Interviewer: Which surface of the target does this binder cover?

Designer: A patch of strands and neighbouring loops on a secretion system C-terminal sorting domain-containing protein from the Bacteroidota/Chlorobiota group. All the structures and binding effects we discuss are computed predictions, not laboratory measurements.

Interviewer: The target sequence, possibly one domain of that protein, is: MEIPNECSLSQNYPNPFNPVTKIKFSIPLSRGVGAEGGRGVLTQLSIYDALGKEITVLINQQLHPGTYEADWDASAYPSGVYYYKLEVSPSTGSGRGFTETKKMVLIK

The starting minibinder, 91 residues long, is: SEELAKLLKEEVEKFAKEVEESMDVEFKHMKAVYLVIVRPKDNPGMAALVIYDDGSVELFGTENLSEKDRKDLEKLAKKLKKIAKKYLEEQ

Predicted structure:
């Protein structure tokens, strides 16, 4: 059991990929109250095309601290550059949340 | 733009002939990017060279290439970057 020290968004692998890739990310205990009395912290992992249009949302839910992995199956999309963005809400409303964007290359 | 795509494609096609014994090379003009797809013939890996609308260039997956193939692709990247920058300066 591993509890991360900070939010992170990993580079997808494989990259380039065809047509499935994995995206790993972490939510630290400091981002919110753990399972005790809380519902976790609102987390969204979204995919965008090269023009910045959101094309799908892989994660949109309350998550407890931990390490997570999402798969993206891009079979329906053309070869190209895509972006993925992790957004983690602030735990108490006084700070900024975490946001990070990375890019990945689909080759079919 | 279609004119820039034509200039880049011409250079990529020359490259493709020069490296045809070692790599399969494909050029695609996509939304907001120009994509050069490279598949080495001696393994199932993939690499890509991406040219962005601002003329910048990035390489992906070069760990799948031999040192020679990687250096050849890097030379292409430099040529394509020059072509794109010159085109943009002339607009």
């Amino acid at each position: 059991m591993e509890i991360p020290n900070e939010c992170s968004l990993s580079q997808n692998y494989p990259n380039p990929f065809n047509p499935v890739t994995k995206i790993k990310f972490s939510i630290p205990l400091s981002r919110g109250v753990g399972a005790e009395g809380g519902r976790g912290v609102l987390t969204q992992l979204s995919i965008y095309d090269a023009l910045g249009k959101e094309i799908t949302v892989l994660i949109n839910q309350q998550l407890h601290p931990g390490t997570y992995e999402a798969d993206w199956d891009a079979s329906a999309y053309p070869s190209g550059v895509y972006y993925y963005k992790l957004e983690v809400s602030p735990s108490t409303g006084s700070g900024r949340g975490f946001t990070e964007t990375k890019k990945m290359v689909l080759i079919k | 733009s279609e004119e820039l795509a034509k200039l880049l494609k011409e250079e990529v096609e020359k490259f493709a002939k020069e490296v045809e014994e070692s790599m399969d090379v494909e050029f695609k003009h996509m939304k907001a990017v120009y994509l050069v797809i490279v598949r080495p013939k001696d393994n199932p890996g993939m690499a890509a060279l991406v040219i962005y609308d601002d003329g910048s260039v990035e390489l992906f997956g070069t760990e799948n290439l031999s040192e020679k193939d990687r250096k050849d692709l890097e030379k292409l990247a430099k040529k394509l970057k020059k072509i794109a920058k010159k085109y943009l300066e002339e607009q």

How do they meet?

Designer: The binder's Ile37, Met46, Val50 and Phe60 cover a nonpolar surface formed by the target's Pro16, Phe17, Val81, Val105 and Ile107. Binder Glu58 makes a salt bridge, and Tyr52 a hydrogen bond, with target Lys103. Binder Lys31 pairs with target Asp49 and rests on Leu51. Each design alters the current lead, initially this starting binder.

Interviewer: Do Ala47Glu and Glu58Met together damage binding?

Designer: They do; predicted binding suffers badly. No reliable bound arrangement emerges. Methionine cannot keep the salt bridge to target Lys103, while glutamate adds bulk and charge to the binder's third strand, near target Pro16 and Ile107. Either could be responsible.

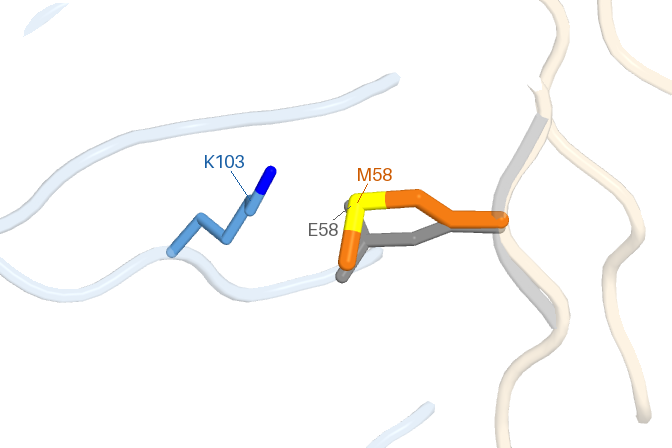
Glu58Met overlaid on the earlier design's pose, with the old side chain gray, the new one orange and target Lys103 blue. Each close-up shows one of several predicted models, with close polar atoms joined by dashes; the description keeps to bonds found in a majority of the models.

Interviewer: Any binding benefit from Ile37Met with Phe60Ile?

Designer: None; the pair is a predicted liability. In the binder's second strand, Met37 keeps target Ile107 and adds Ser79. In its fourth, Ile60 keeps target Pro16 but trades Val105 for Asn15. Other binder residues gain contacts with target Ser79 and Gly80, so touching more need not mean binding better.

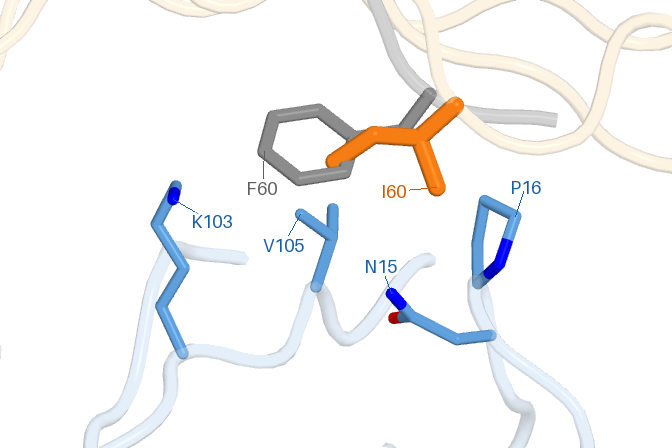
Phe60Ile beside target Asn15, Pro16, Lys103 and Val105.

Interviewer: Do Ala32Tyr and Tyr52Trp make the binder less effective?

Designer: No, it is predicted to bind more effectively, and this becomes the current lead. Tyr32, in a binder loop, rests against target Leu51, which alanine only grazes. Trp52, in the third strand, exchanges the hydrogen bond to target Lys103 for packing against that residue and Val81. Broader nonpolar contact may explain the gain, though neither change is tested alone.

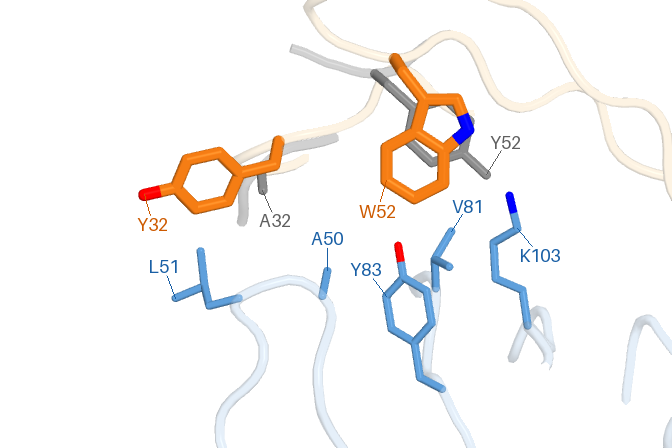
Tyr52Trp and Ala32Tyr with target Ala50, Leu51, Val81, Tyr83 and Lys103.

Interviewer: Can I order Arg39Met with Ala48Leu without worrying about losing binding?

Designer: No, binding is expected to drop sharply. The binder has no dependable placement. In the current lead, its Arg39 only skims target Ile107 and Lys108, while its Ala48, in the third strand, lies near target Pro16, Val105 and Ile107. Leucine may not fit there, but losing arginine could also matter.

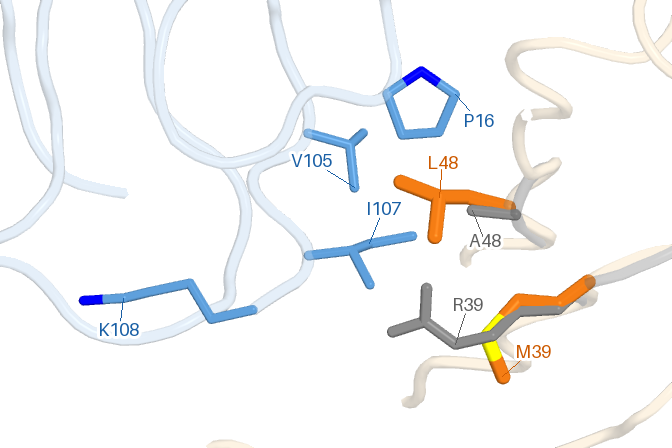
Ala48Leu and Arg39Met overlaid on the earlier pose, with target Pro16, Val105, Ile107 and Lys108.

Interviewer: Say we put Lys28Leu and Ala47Ser into the binder. Gain, loss, or no real change?

Designer: A large predicted loss. Before and after, binder position 28, in the first strand, hardly reaches target Ser79, and position 47 only brushes target Pro16 and Ile107. The contacts don't explain this result.

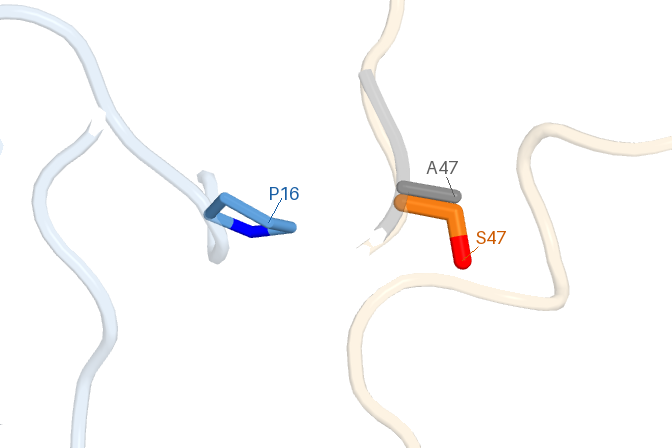
Ala47Ser beside target Pro16.

Interviewer: Does Val33Tyr damage binding?

Designer: It doesn't; predicted binding improves, and the change joins the current lead. Valine, in the binder's second strand, scarcely reaches target Val81. Tyrosine lies against target Ala50 and Val81 and hydrogen-bonds to the Val81 backbone. This lone change earns the credit, probably because tyrosine offers both a longer reach and a polar group.

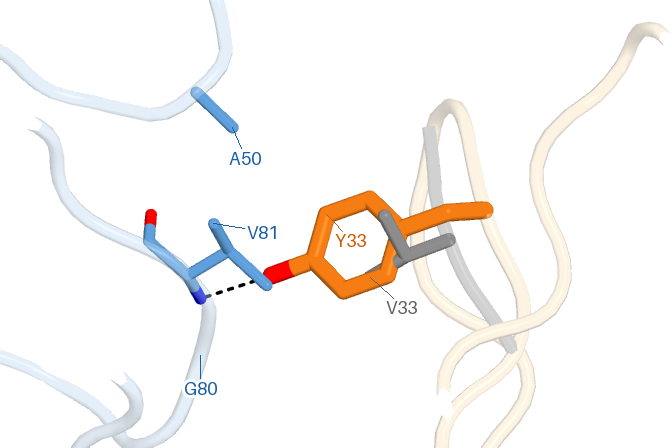
Val33Tyr with target Ala50, Gly80 and Val81.

Interviewer: Any benefit from Ile37Phe?

Designer: None; it weakens modelled binding. Phenylalanine retains the contact with target Ile107 and adds Ser79, so no lost contact accounts for the decline. Perhaps a rigid, flat ring fits beside Ile107 less comfortably than an aliphatic chain.

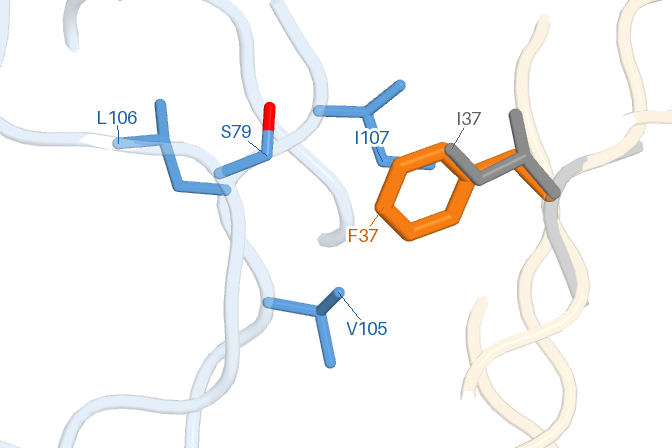
Ile37Phe with target Ser79, Val105, Leu106 and Ile107.

Interviewer: Do Ala48Leu and Glu63Pro render the binder less effective?

Designer: Yes, far less effective in the prediction. Its position on the target becomes uncertain. Binder Glu63 only grazes target Asn15, although proline could distort its loop. Leucine at binder position 48 now appears in two severe losses with different partners, which strengthens the suspicion of crowding without proving it.

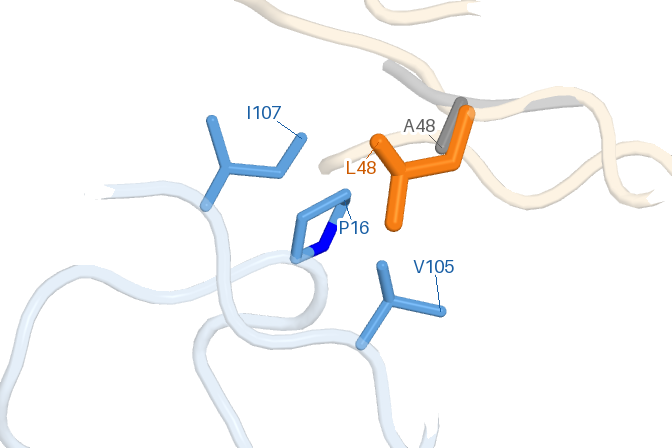
Ala48Leu overlaid on the earlier pose, with target Pro16, Val105 and Ile107.

Interviewer: Can I order Tyr32Gly with Met46Tyr without losing binding?

Designer: Yes, binding is predicted to improve, and both enter the current lead. Met46, in a binder loop, contacts target Pro16, Phe17 and Ile107. Tyrosine swaps Phe17 for Asn18, where it both packs and forms a hydrogen bond. Gly32 has no consistent contact, but binder Lys31 returns to target Leu51, a contact missing since Tyr32 and Trp52 came in. Tyrosine plausibly suits the mixed polar and nonpolar patch, though glycine's flexibility may contribute.

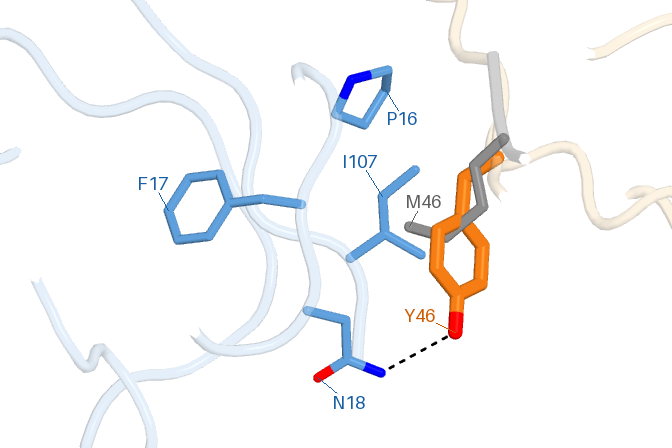
Met46Tyr with target Pro16, Phe17, Asn18 and Ile107.

Interviewer: Say we introduce Ile37Asp and Arg39Gln. Gain, loss, or neither?

Designer: A predicted loss. In the current lead, Arg39 reaches from the second strand to hydrogen-bond with the backbone of target Lys108, and glutamine gives that up. Asp37 still meets target Ile107, as binder Leu35 now does, but a short, charged side chain is probably a poor neighbour for that hydrocarbon.

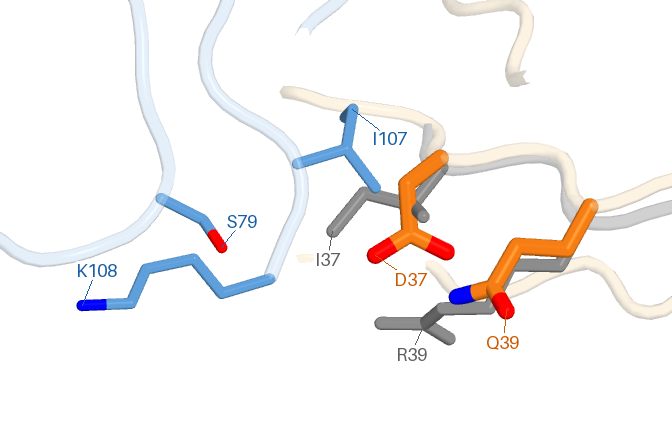
Ile37Asp and Arg39Gln with target Ser79, Ile107 and Lys108.

Interviewer: Assess whether Ile37Leu with Glu58Lys damages binding.

Designer: It does; computed binding suffers greatly. There is no trustworthy complex to inspect. Leucine is chemically close to isoleucine, whereas Lys58 replaces the salt-bridge partner of target Lys103 with a like charge. Repulsion is a reasonable inference, though the pairing leaves it unproven.

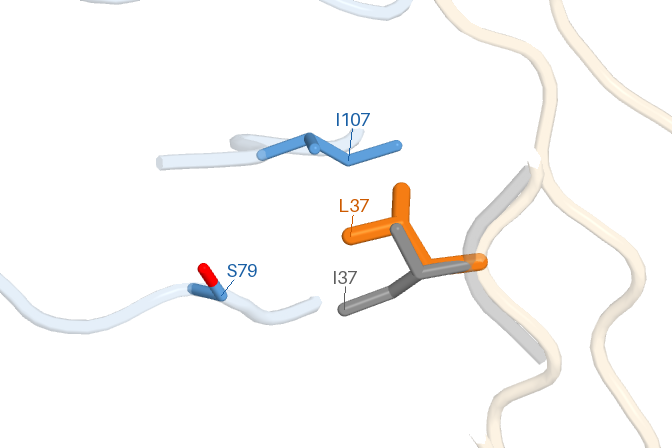
Ile37Leu overlaid on the earlier pose, with target Ser79 and Ile107.

Interviewer: Any binding benefit from Tyr33Asn with Leu35Phe?

Designer: None; they are a major predicted liability. The binder cannot be placed reliably. Asparagine lacks the ring that covers target Ala50 and Val81. Phenylalanine adds bulk along the same binder strand, where leucine lightly meets target Gly80 and Val105. Lost packing, crowding or both could be at work.

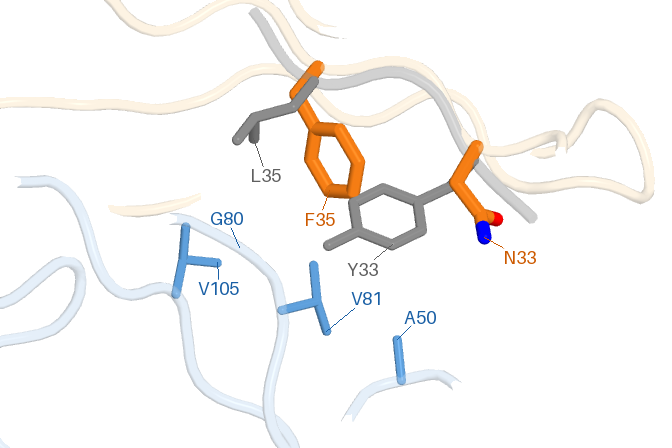
Tyr33Asn and Leu35Phe overlaid on the earlier pose, with target Ala50, Gly80, Val81 and Val105.

Interviewer: Does Met30Gln make the binder less effective?

Designer: No, about equally effective as modelled, so the current lead stands. Methionine, in the binder's first strand, skims target Ser79 and Gly80. Glutamine adds a hydrogen bond to the Ser79 backbone, which may merely replace bonds to water.

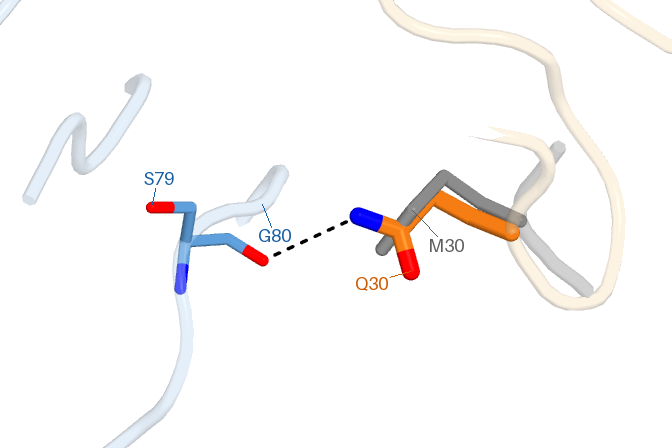
Met30Gln with target Ser79 and Gly80.

Interviewer: Could I order Ala47Leu with Ala48Ser and expect to keep binding?

Designer: No, predicted binding falls steeply. Both binder positions keep their faint contacts with target Pro16 and Ile107, plus Val105 for position 48, so the contacts offer no explanation. These alanines might matter to the binder's own packing.

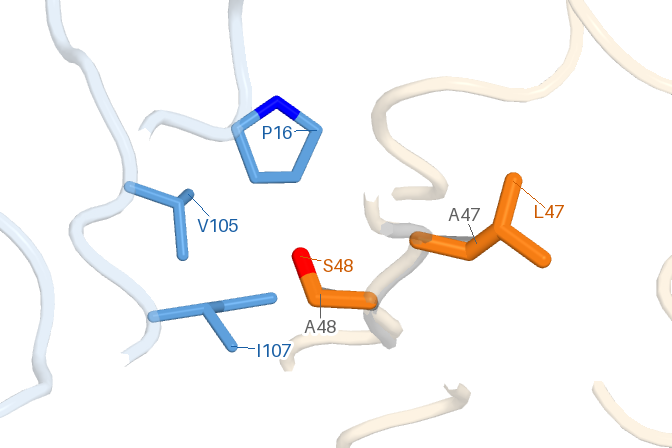
Ala48Ser and Ala47Leu with target Pro16, Val105 and Ile107.

Interviewer: Suppose we build in Ala48Phe and Trp52Gln. Gain, loss, or no real change?

Designer: A large computed loss. No convincing bound arrangement remains. Glutamine removes the broad ring resting on target Val81, and phenylalanine puts a large one where alanine sits near target Pro16, Val105 and Ile107. Their effects can't be separated here.

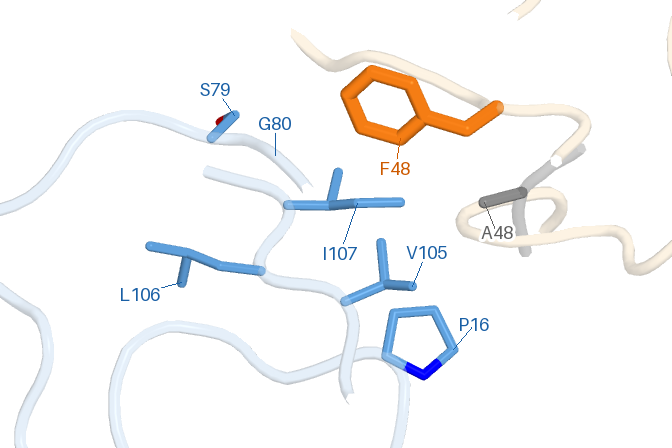
Ala48Phe with target Pro16, Ser79, Gly80, Val105, Leu106 and Ile107.

Interviewer: Does Phe60Val harm binding?

Designer: It doesn't; predicted binding is about stable, and the current lead keeps phenylalanine. Valine holds on to target Pro16 and Val105 while exchanging Lys103 for Asn15, and binder Trp52 picks up Lys103. The ring seems dispensable. The earlier Ile60 design loses Val105, which might explain its poorer showing, but it also carries Ile37Met.

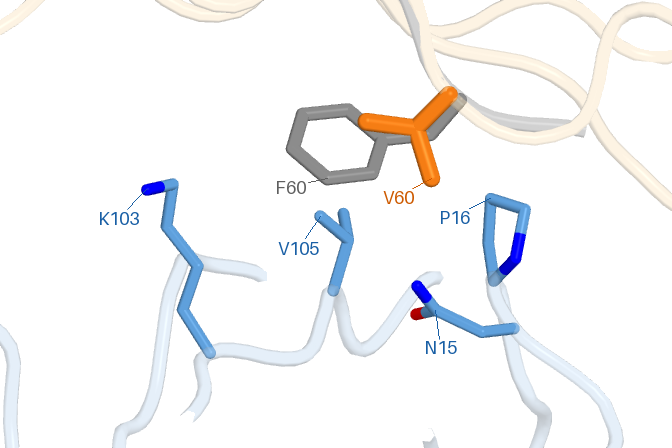
Phe60Val with target Asn15, Pro16, Lys103 and Val105.

Interviewer: Any benefit from Phe60Asn with Gly61Val?

Designer: None; modelled binding is worse. Asn60 keeps target Pro16 and Val105, loses Lys103 and hydrogen-bonds to Asn15. Binder loop position 61 stays marginal to the interface. Elsewhere, binder Glu63 gains target Tyr13, but binder Tyr46 loses both its packing and its hydrogen bond with target Asn18. That indirect cost may outweigh the additions.

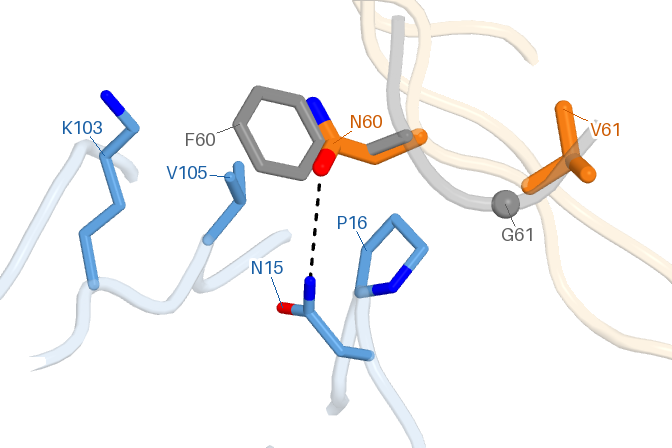
Phe60Asn and Gly61Val with target Asn15, Pro16, Lys103 and Val105.

Interviewer: Does Ile37Lys render the binder less effective?

Designer: No, it is predicted to be about as effective, and the change isn't carried forward. Lysine keeps target Ile107, adds Ser79 and hydrogen-bonds to the Lys108 backbone. Its flexible hydrocarbon stem can probably stand in for isoleucine while its tip finds a polar partner, a combination the methionine, phenylalanine and aspartate designs don't show.

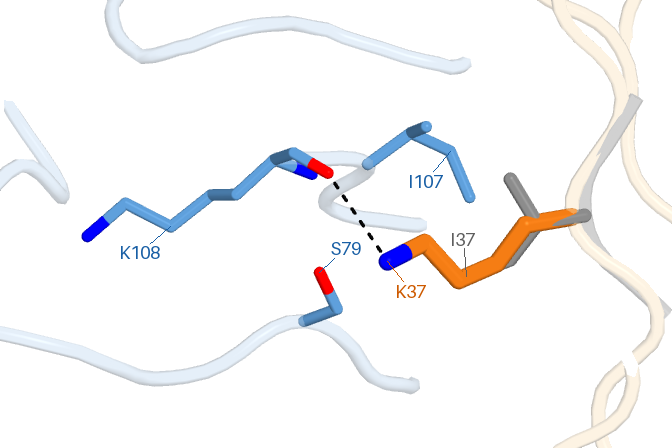
Ile37Lys with target Ser79, Ile107 and Lys108.

Interviewer: Can I order Arg39Gln with Tyr46Ile without sacrificing binding?

Designer: No, binding is expected to drop. Gln39 loses the hydrogen bond to the target's Lys108 backbone, and Ile46 keeps target Pro16 and Ile107 but lets go of Asn18. Binder Leu35 gains target Ile107, apparently too little to compensate.

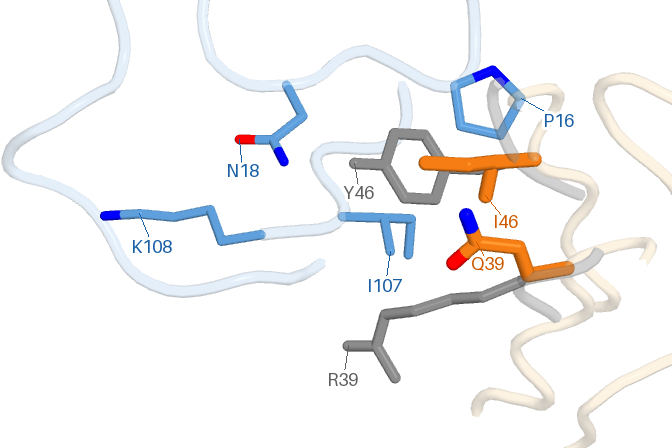
Tyr46Ile and Arg39Gln with target Pro16, Asn18, Ile107 and Lys108.

Interviewer: Which design comes out best overall?

Designer: The one carrying Tyr52Trp, Val33Tyr, Met46Tyr and glycine in place of the original Ala32. It is predicted to bind far better than the start, with a confidently modelled interface. Its sequence is: SEELAKLLKEEVEKFAKEVEESMDVEFKHMKGYYLVIVRPKDNPGYAALVIWDDGSVELFGTENLSEKDRKDLEKLAKKLKKIAKKYLEEQ

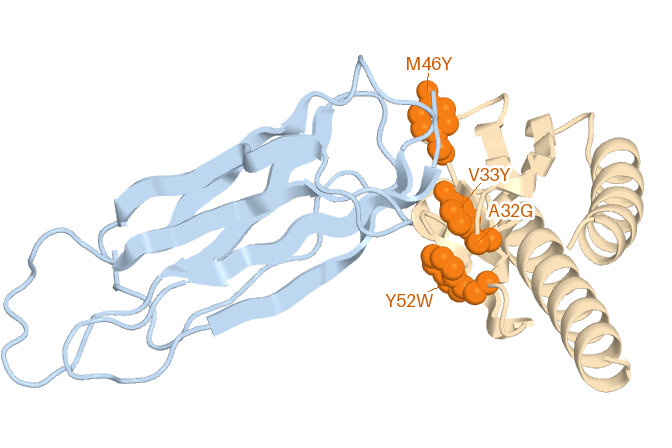
The whole final complex, with the target pale blue, the binder pale orange and side chains that differ from the start as orange spheres.

Interviewer: So what does this target want from a binder?

Designer: The predictions favor nonpolar cover supported by well-placed polar bonds. The clearest evidence is for tyrosine at binder position 33, covering target Ala50 and Val81 and bonding to the backbone. Binder Val50 and Trp52 add cover over Val81, and binder Lys31 rests on target Leu51.

Across the target's Pro16, Val105 and Ile107, they favor a binder with isoleucine or lysine at 37, phenylalanine or valine at 60, and tyrosine at 46, which also bonds to target Asn18. They favor keeping binder Glu58 opposite target Lys103 and binder Arg39 at the target's Lys108 backbone, although the evidence for positions 39, 46, 52 and 58 comes from paired changes.

Interviewer: And what should a binder avoid?

Designer: The predictions disfavor phenylalanine at 37 and, less certainly, aspartate there or a positive charge at 58. They also argue for leaving binder Ala47 and Ala48 alone. Those residues hardly touch the target, yet every design replacing either, always as part of a pair of changes, is predicted to bind far worse.